# Antibody Fv variants against Microvirga Hfq

The target was the RNA-binding protein Hfq from Microvirga (residues given without a prefix): MAAEHIPSLQDAFLHYLRENKIPVLMFLANGVRLQGYIRSFDKFSIQLARGDSSQVVFKHAISAINPEDDMQLTGPTGES

Starting Fv (heavy chain H:, light chain L:, each numbered sequentially): VH: QVQLQQSGAELVRPGTSVKVSCKASGYTSKYSAMQWIKQRPGQGLEWIGVILQAIDVIDYNANFKGKATLTADKSSSIVYMQLSSLTSDDSAVYFCARGWHFLLQDFVYWGQGTTLTVSS VL: DVVMTQTPLSLPVSLGDQASISCSSSQSLLNDYGETLLHWYLQKPGQSPKLLIYKVSNRASGVPDRFSGSGSGTYFTLKISRVEAEDLGVYFCSQYNDGPVTFGGGTKLEIK

The two are predicted to dock like this:
Amino acid sequence: MAAEHIPSLQDAFLHYLRENKIPVLMFLANGVRLQGYIRSFDKFSIQLARGDSSQVVFKHAISAINPEDDMQLTGPTGES
Amino acid sequence: QVQLQQSGAELVRPGTSVKVSCKASGYTSKYSAMQWIKQRPGQGLEWIGVILQAIDVIDYNANFKGKATLTADKSSSIVYMQLSSLTSDDSAVYFCARGWHFLLQDFVYWGQGTTLTVSS
Amino acid sequence: DVVMTQTPLSLPVSLGDQASISCSSSQSLLNDYGETLLHWYLQKPGQSPKLLIYKVSNRASGVPDRFSGSGSGTYFTLKISRVEAEDLGVYFCSQYNDGPVTFGGGTKLEIK
């Protein structure tokens, strides 16, 4: 991945997670927790893959995306 | 408890360079971003740039491109900011800061500040 | 870059007064996640800034409930219901969306 014009740090993070196939825990605003990896995303949505299935989650319904390779090292947020 | 400890005050001559350090303790995250902010006396805050070493992202305010260079020592949780070609306009207090959540870019933790004085 | 315009520049008050500080942005701060990353800080003399309010209206840990934030789109307000001596200092708003973090110019809250 070349250093390129990236409109936001959030998008750079999503590109990294997708390209490196990092498993994530996605926390939805309604309290639901989803586990999977980022298959694709666009301006409004993220496709989360899990086994043989996937689902599209609208960005405005997401409260957090936590990469599983850093879940136990997250600071004093208490989320993990 | 997260703490950011910056290197001490610097008194330097115009045309030289200086390197300010910021050491994080009590908190580690692979995906933590470190921000740098400038404040001249009696003036507002200017964002200098951000380093997020886990994904190889370094981004600068256009006003600081060529002035500031951000680097990090992955093994020691230390981030550095180098300021080059110093002038009196670079005299300021410089802060490192870190957000709570990557997506929020809220600056929850601040270093104590490093006063830089550039005198002829 | 998003320009943040903060008013007033100086706000003299008596202790116990209500105070109101505004920030406006040159473009909407609503991002693709439906979030508005508009934050408020207080810097007391000789100290680093401290986060007061994040995401428009959420008080940071340890911030008294006399502080409240509101707004949407391009206009945002910080209110202090009863000013205390510890509230004096310079208030800054900040934003993050698609580019560099930018700050308002600051509002000095001082005793009349």
């Amino acid at each position: 991945m070349a250093a390129e014009h990236i409109p936001s740090l959030q998008d750079a993070f999503l590109h990294y997670l997708r390209e490196n196939k990092i498993p994530v825990l996605m926390f939805l605003a309604n309290g639901v927790r989803l586990q999977g990896y980022i298959r694709s995303f666009d301006k409004f949505s993220i496709q989360l893959a899990r086994g043989d299935s996937s689902q599209v989650v609208f960005k405005h319904a997401i409260s957090a995306i936590n990469p599983e390779d850093d879940m136990q090292l997250t600071g004093p947020t208490g989320e993990s | 408890q997260v703490q950011l400890q910056q290197s001490g005050a610097e008194l330097v001559r115009p045309g030289t360079s200086v390197k300010v350090s910021c050491k994080a303790s009590g908190y580690t995250s692979k995906y933590s971003a470190m921000q740098w902010i400038k404040q001249r006396p009696g003036q507002g805050l200017e964002w200098i740039g951000v380093i997020l070493q886990a994904i190889d992202v370094i981004d600068y305010n256009a006003n600081f491109k060529g002035k500031a260079t951000l680097t990090a020592d992955k093994s020691s949780s230390i981030v550095y900011m180098q300021l080059s070609s110093l002038t009196s306009d670079d005299s300021a207090v410089y802060f490192c800061a870190r957000g709570w959540h990557f997506l929020l870019q809220d600056f929850v933790y601040w270093g104590q500040g490093t006063t830089l004085t550039v005198s002829s | 870059d998003v320009v943040m315009t903060q008013t007033p520049l100086s706000l003299p008050v008596s202790l116990g007064d209500q105070a109101s500080i505004s920030c406006s942005s040159s473009q909407s701060l609503l991002n693709d996640y439906g979030e508005t990353l508009l934050h408020w800080y207080l810097q007391k003399p000789g100290q680093s800034p401290k986060l007061l309010i994040y995401k428009v209206s959420n008080r940071a840990s340890g911030v008294p409930d006399r502080f409240s934030g509101s707004g949407s789109g391009t206009y945002f307000t910080l209110k202090i219901s009863r000013v205390e001596a510890e509230d004096l200092g310079v208030y800054f708003c900040s934003q993050y969306n698609d580019g560099p973090v930018t700050f308002g110019g600051g509002t000095k809250l001082e005793i009349k």

All structures and binding outcomes here came from prediction, and none was measured.

1. H:Y31H/H:L103F/L:D98E was predicted to reduce affinity relative to the starting design, the initial reference. H:Y31, in CDR-H1, had lain against F13, Y16, P67, D69 and D70 and hydrogen-bonded to D69. H:L103 had contacted Q10, while L:D98 only grazed S8. The variant could not be placed reliably. Histidine offers less surface than tyrosine, a plausible cause, though it was not tested alone.

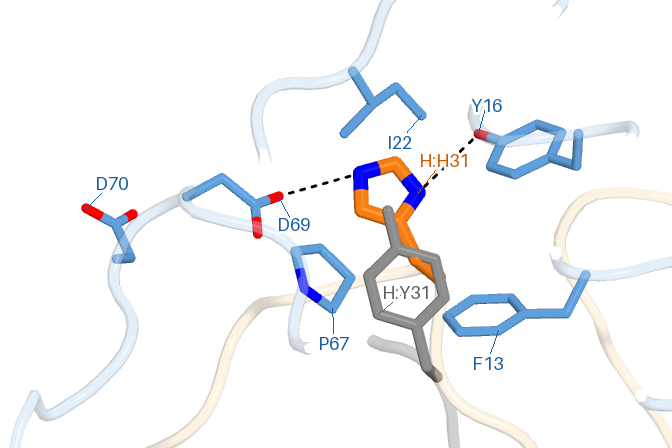
H:Y31H near F13, Y16, P67, D69 and D70, with the old side chain gray, the new one orange and target residues blue. These views use one predicted model apiece and draw its polar contacts as dashes; the text counts only contacts that most of the models share.

2. For H:Y31V/L:G34I/L:Y96T, modelled binding was weaker than that of the reference. Valine removed the ring and hydroxyl of H:Y31, and threonine shortened L:Y96, which had hydrogen-bonded to the L9 backbone. L:G34 had been only marginally near H60. No dependable pose emerged, but H:Y31 was again a suspect.

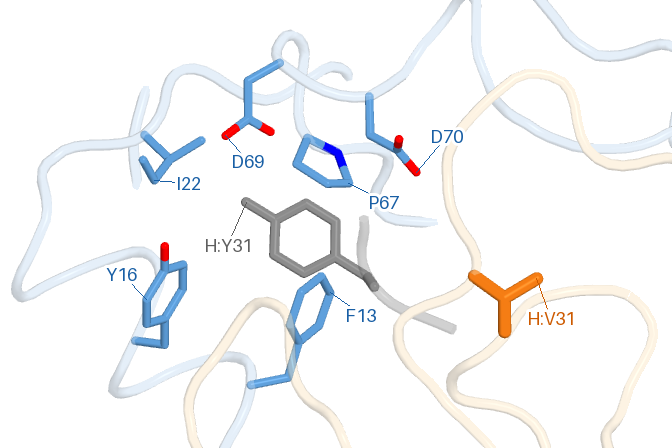
H:Y31V near F13, Y16 and D69, with the variant overlaid on the reference pose.

3. The model estimated that H:Q53P/H:H101D/L:L37N left binding about unchanged. H:Q53 had made no lasting contact, H:H101 had rested against T77, and L:L37 had brushed Q10. These modest roles may explain the tolerance, although the variant's placement was uncertain.

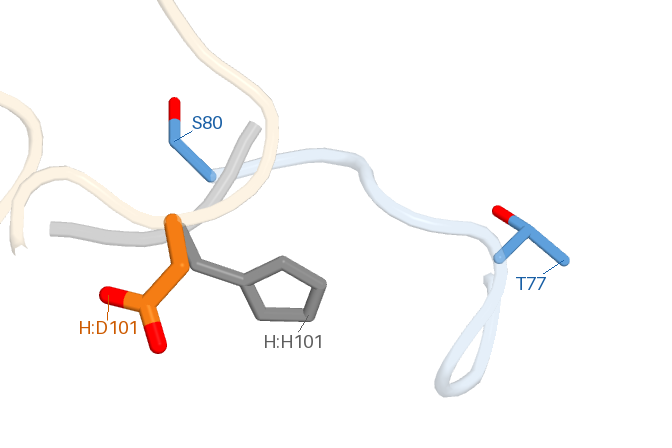
H:H101D near T77 and S80.

4. H:F102L/L:Y33N/L:L37N was predicted to be roughly binding-neutral. The pose shifted, and leucine at H:102 in CDR-H3 kept the contact with F13 but lost L9. L:Y33 had lain against Q10 and K59, whereas asparagine only skimmed K43, F44 and K59. L:N37 had no steady partner. The thinner contacts did not explain the level result.

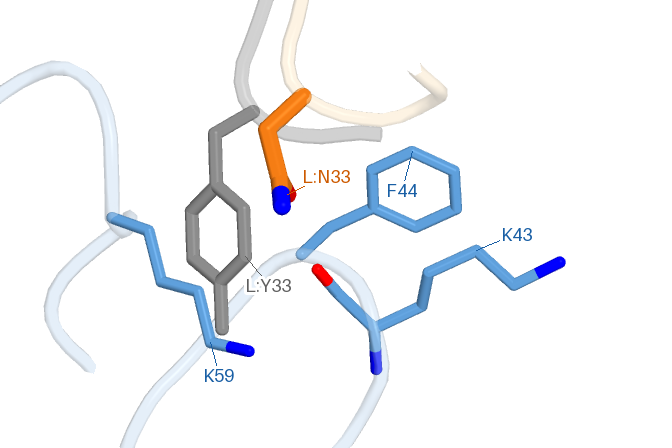
L:Y33N near K43, F44 and K59, with the reference overlaid on the new pose.

5. H:F102I was approximately affinity-neutral in the modelled complex. Phenylalanine had touched both L9 and F13, and isoleucine retained only F13. This single substitution suggested that an aliphatic side chain could serve as well as a ring against that hydrophobic helix face.

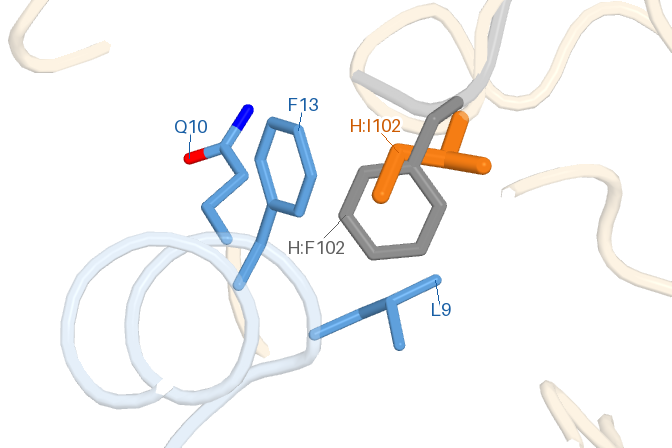
H:F102I near L9, Q10 and F13.

6. Predicted binding of L:Y33S/L:Y96L/L:D98I was on par with that of the reference. The substitutions removed the ring beside Q10 and K59, the tyrosine bonded to the L9 backbone, and an acid at the edge of S8. No trustworthy pose showed what replaced them, but neither tyrosine appeared essential in this background.

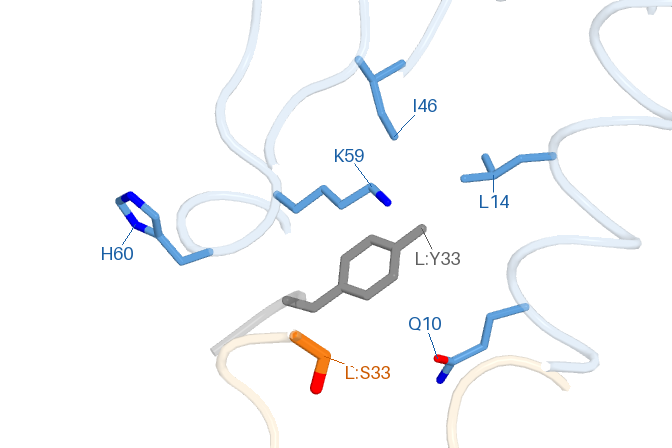
L:Y33S near Q10, K59 and H60, with the variant overlaid on the reference pose.

7. The model estimated that H:S32N/H:G99S/H:H101N diminished binding. Of the original residues, only H:H101 had a steady partner, T77, and the variant's position was unresolved. Since aspartate at H:101 had been tolerated in variant 3, enlarging H:S32 or H:G99 may have disturbed the loops, but contacts could not establish this.

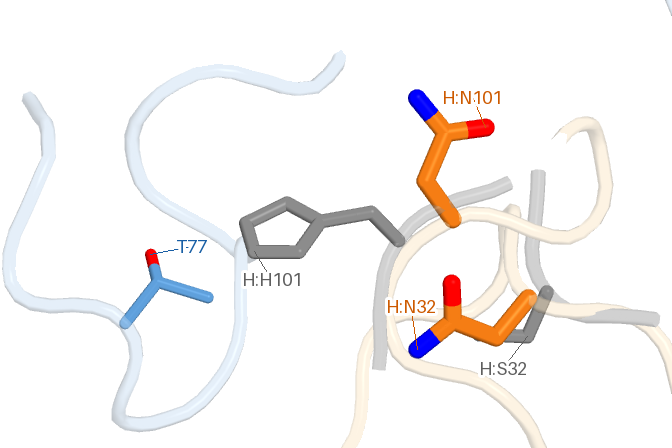
H:H101N and H:S32N with T77, the variant overlaid on the reference pose.

8. H:F102M/L:Y96K/L:D98E came out about neutral for predicted binding. Methionine, flexible and nonpolar, preserved the contacts of H:F102 with L9 and F13. L:K96 lost the hydrogen bond to the L9 backbone, and L:E98 lost the faint contact with S8. Both CDR-L3 contacts thus seemed dispensable here.

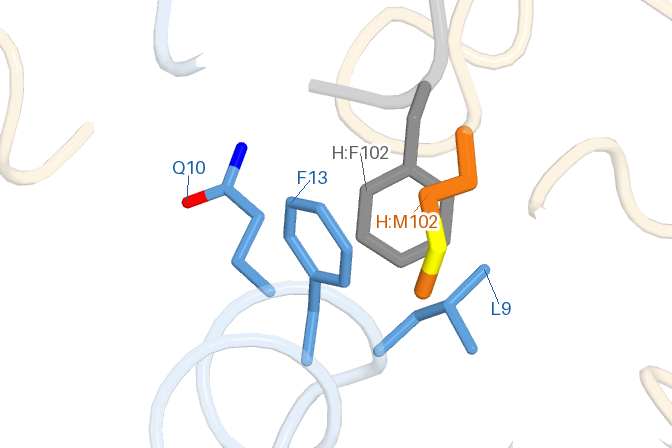
H:F102M near L9, Q10 and F13.

9. H:W100R/H:L103Q/L:G34L was predicted to enhance affinity and became the reference. H:W100 had leaned on P76 and T77, whereas arginine formed a salt bridge with E79. H:L103 had contacted Q10 and bonded to it through its backbone, and glutamine, a natural partner for another amide, also hydrogen-bonded there. L:L34 turned a glancing approach to H60 into packing. Elsewhere, H:S29 reached Q72, and L:Y33 and L:Y54 gained hydrogen bonds to Q10 and E79, respectively. Any of the substitutions could have contributed.

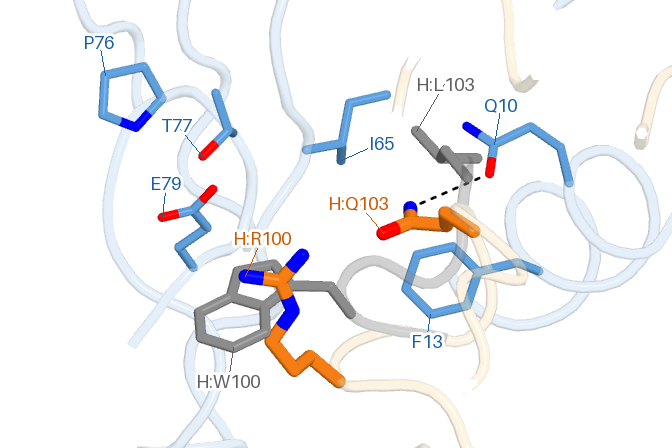
H:W100R and H:L103Q near Q10, F13, P76, T77 and E79.

10. With L:E35Q, computed binding was stronger than that of the reference, and the substitution was carried forward. Both glutamate and glutamine made only slight contact with S63, and the salt bridge from H:R100 to E79 disappeared, so contacts did not explain the gain. Removing a negative charge from CDR-L1 may have helped, and the bridge was apparently not required.

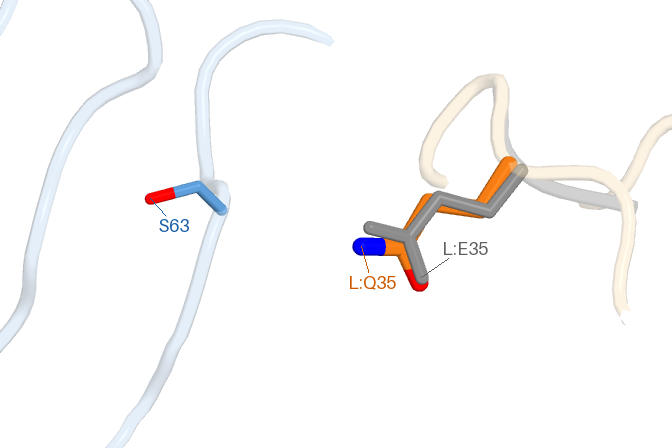
L:E35Q near S63.

11. The model estimated that H:S29E/H:Y31H/H:L104Q greatly diminished binding. H:S29 had hydrogen-bonded to D70, H:Y31 had spanned the helix and acidic loop, and H:L104 had touched G78. No reliable pose was found. Glutamate near D69 and D70 would be expected to repel them, perhaps compounding the loss of the tyrosine.

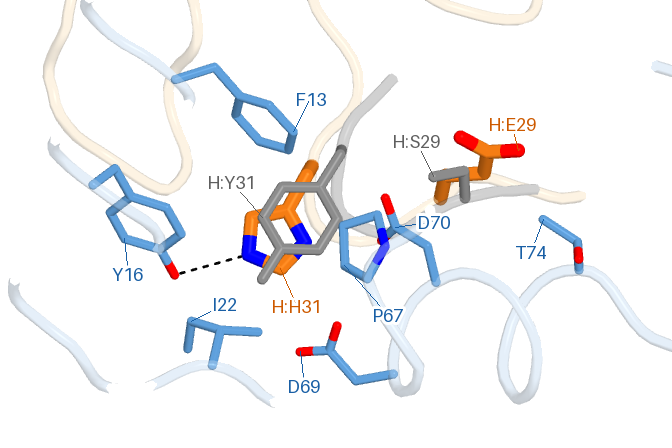
H:Y31H and H:S29E near F13, Y16, D69 and D70.

12. L:N58R was predicted to be essentially binding-neutral. Asparagine in CDR-L2 had only grazed E79, and arginine found no stable partner despite its complementary charge. L:Y54 also lost its packing against E79, suggesting that this end of the target contributed little.

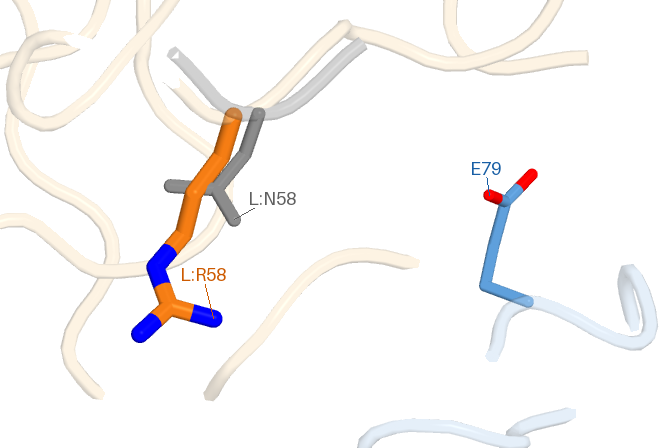
L:N58R near E79.

13. H:A54S/L:D32P/L:L34F sharply reduced affinity in the modelled complex. Proline gave up the L:D32 salt bridge with K43 and made a backbone hydrogen bond with H60. Phenylalanine at L:34 met Q10 instead of H60, while H:54 stayed marginal to Y16. L:Y33 lost its bond to Q10 and contact with I62, and H:I55 left A12. New contacts with Q72, L9 and Q10 did not compensate, pointing to a rearranged CDR-L1 as a likely cause.

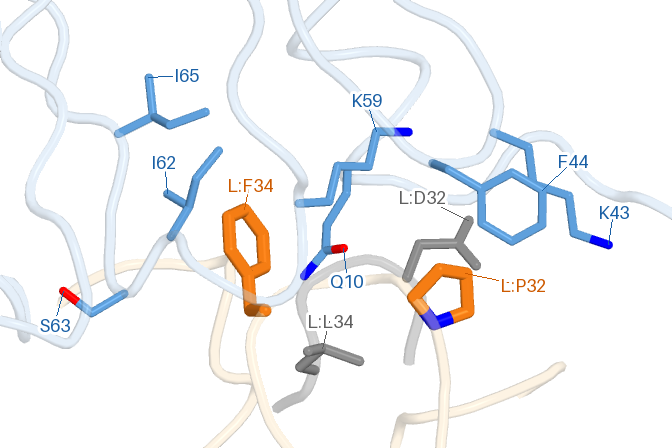
L:L34F and L:D32P near Q10, K43, K59 and I62, with the reference overlaid on the new pose.

14. For H:S29L/H:Y31Q/H:F102Y, predicted binding was far weaker than that of the reference. Leucine lacked the serine hydroxyl suited to D70, glutamine removed the ring beside F13 and Y16, and H:Y102 added polarity where phenylalanine had met L9 and F13. The complex could not be modelled with confidence. As in variants 1, 2 and 11, replacing H:Y31 accompanied a loss.

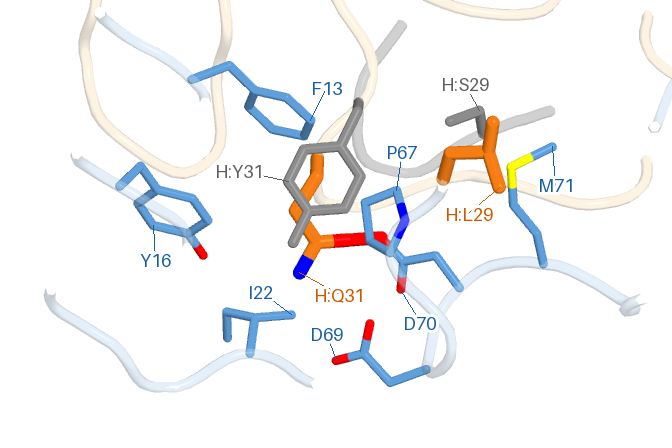
H:Y31Q and H:S29L near F13, Y16, D69 and D70.

15. The model estimated that H:T28V/H:A33G/H:F102I boosted binding, and this variant became the reference. H:28 lost a slight contact with Q72, H:33 had no steady partner before or after, and H:I102 retained L9 and F13. The pose shifted: H:Y27 hydrogen-bonded to D70, H:Y31 reached L17, and H:V50 met L9. The H:K30 backbone bond to D70, the L:Y33 bond to Q10 and the H:I55 contact with A12 were lost. H:F102I alone had been neutral in an earlier background, so the CDR-H1 substitutions may have helped indirectly by reseating the loop.

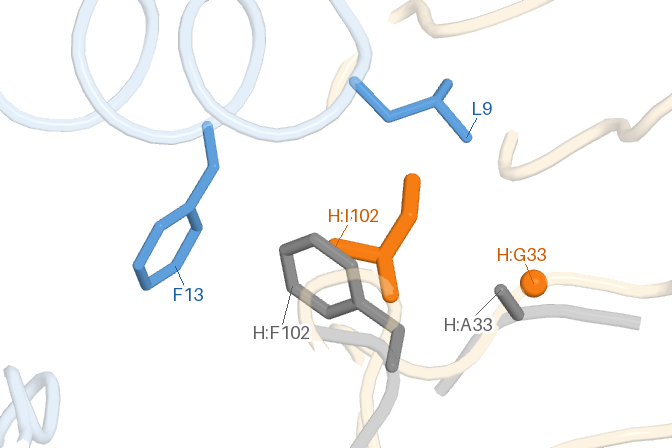
H:F102I and H:A33G with L9 and F13.

16. H:S29R/H:K30D/L:Y33F was a large predicted loss for binding. H:R29 engaged M71 in place of the serine's bond to D70. H:D30 gave up lysine's salt bridge with D69 and bonded to Q72. L:F33 kept K59 and I62 and added I46. Despite new backbone bonds involving D70, Y16 and I65, H:Y27 lost D70 and Q72, and H:Y31 lost L17. Reversing the charge beside the acidic loop was a plausible cause, though not isolated.

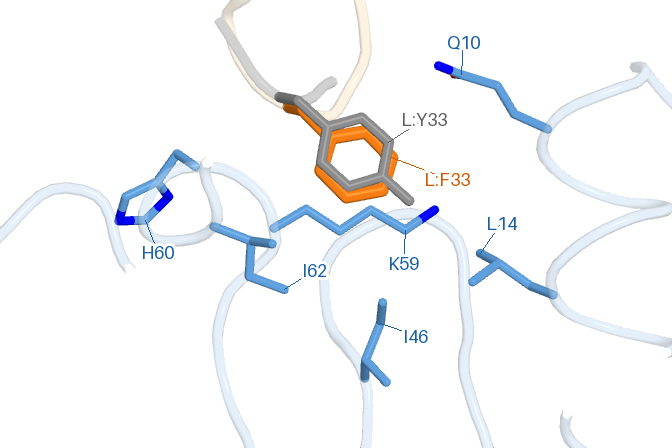
L:Y33F near I46, K59 and I62.

17. H:Y27R/H:R100H/L:Y33T was predicted to reduce affinity greatly. H:R27 bonded to Q72 but lost the tyrosine's hydrogen bond to D70. H:100 exchanged a faint contact with E79 for one with L73, and the smaller L:T33 kept K59 but not I62. Also lost were the H:Y31 contact with L17, the L:D32 bridge to K43 and the L:Y96 bond to L9. Small L:33 residues had been tolerated earlier, so threonine alone could not be blamed.

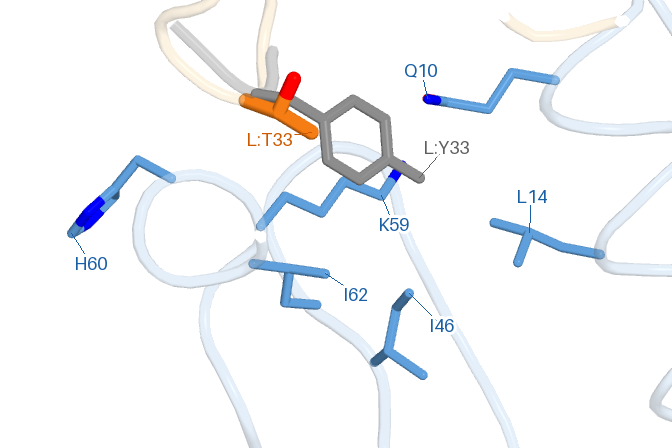
L:Y33T near K59, H60 and I62.

The best design was variant 15, which had accumulated H:T28V/H:A33G/H:W100R/H:F102I/H:L103Q/L:G34L/L:E35Q. Its predicted binding was far better than that of the starting design, with moderate confidence in the interface.

Final Fv: VH: QVQLQQSGAELVRPGTSVKVSCKASGYVSKYSGMQWIKQRPGQGLEWIGVILQAIDVIDYNANFKGKATLTADKSSSIVYMQLSSLTSDDSAVYFCARGRHIQLQDFVYWGQGTTLTVSS VL: DVVMTQTPLSLPVSLGDQASISCSSSQSLLNDYLQTLLHWYLQKPGQSPKLLIYKVSNRASGVPDRFSGSGSGTYFTLKISRVEAEDLGVYFCSQYNDGPVTFGGGTKLEIK

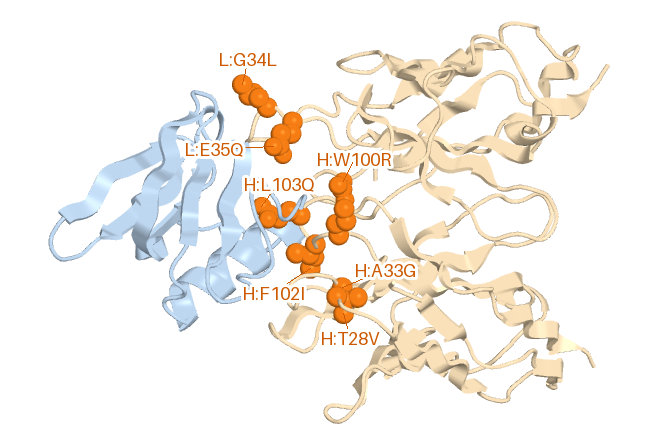
The final complex, with the target pale blue, the binder pale orange and side chains that differ from the start as orange spheres.

The predictions favored a CDR-H1 that joined the target's helix to its acidic loop. H:Y31 supplied a broad ring against F13, Y16, L17 and P67 and a hydrogen bond to D69. Hydroxyl-bearing H:Y27 and H:S29 bonded to D70, and positive H:K30 paired with D69. Every variant replacing one of these fared worse, although always alongside other substitutions.

On the helix, the models favored nonpolar side chains: H:V50 against L9, H:I55 against Y16, and H:I102 against L9 and F13, where phenylalanine, leucine and methionine were also tolerated. H:H101 and H:Q103 flanked F13, with the latter's backbone bonded to Q10. In CDR-L1, the preferred set was acidic L:D32 at K43, L:Y33 against K59 and I62, leucine at L:34 against H60, and neutral L:Q35, which in the final model bonded to the S63 backbone.

The predictions argued against shrinking H:Y31, placing acids at H:29 or H:30 near D69 and D70, and disrupting the L:D32 bridge to K43. Adding positive charge at L:58, near E79, brought no predicted benefit.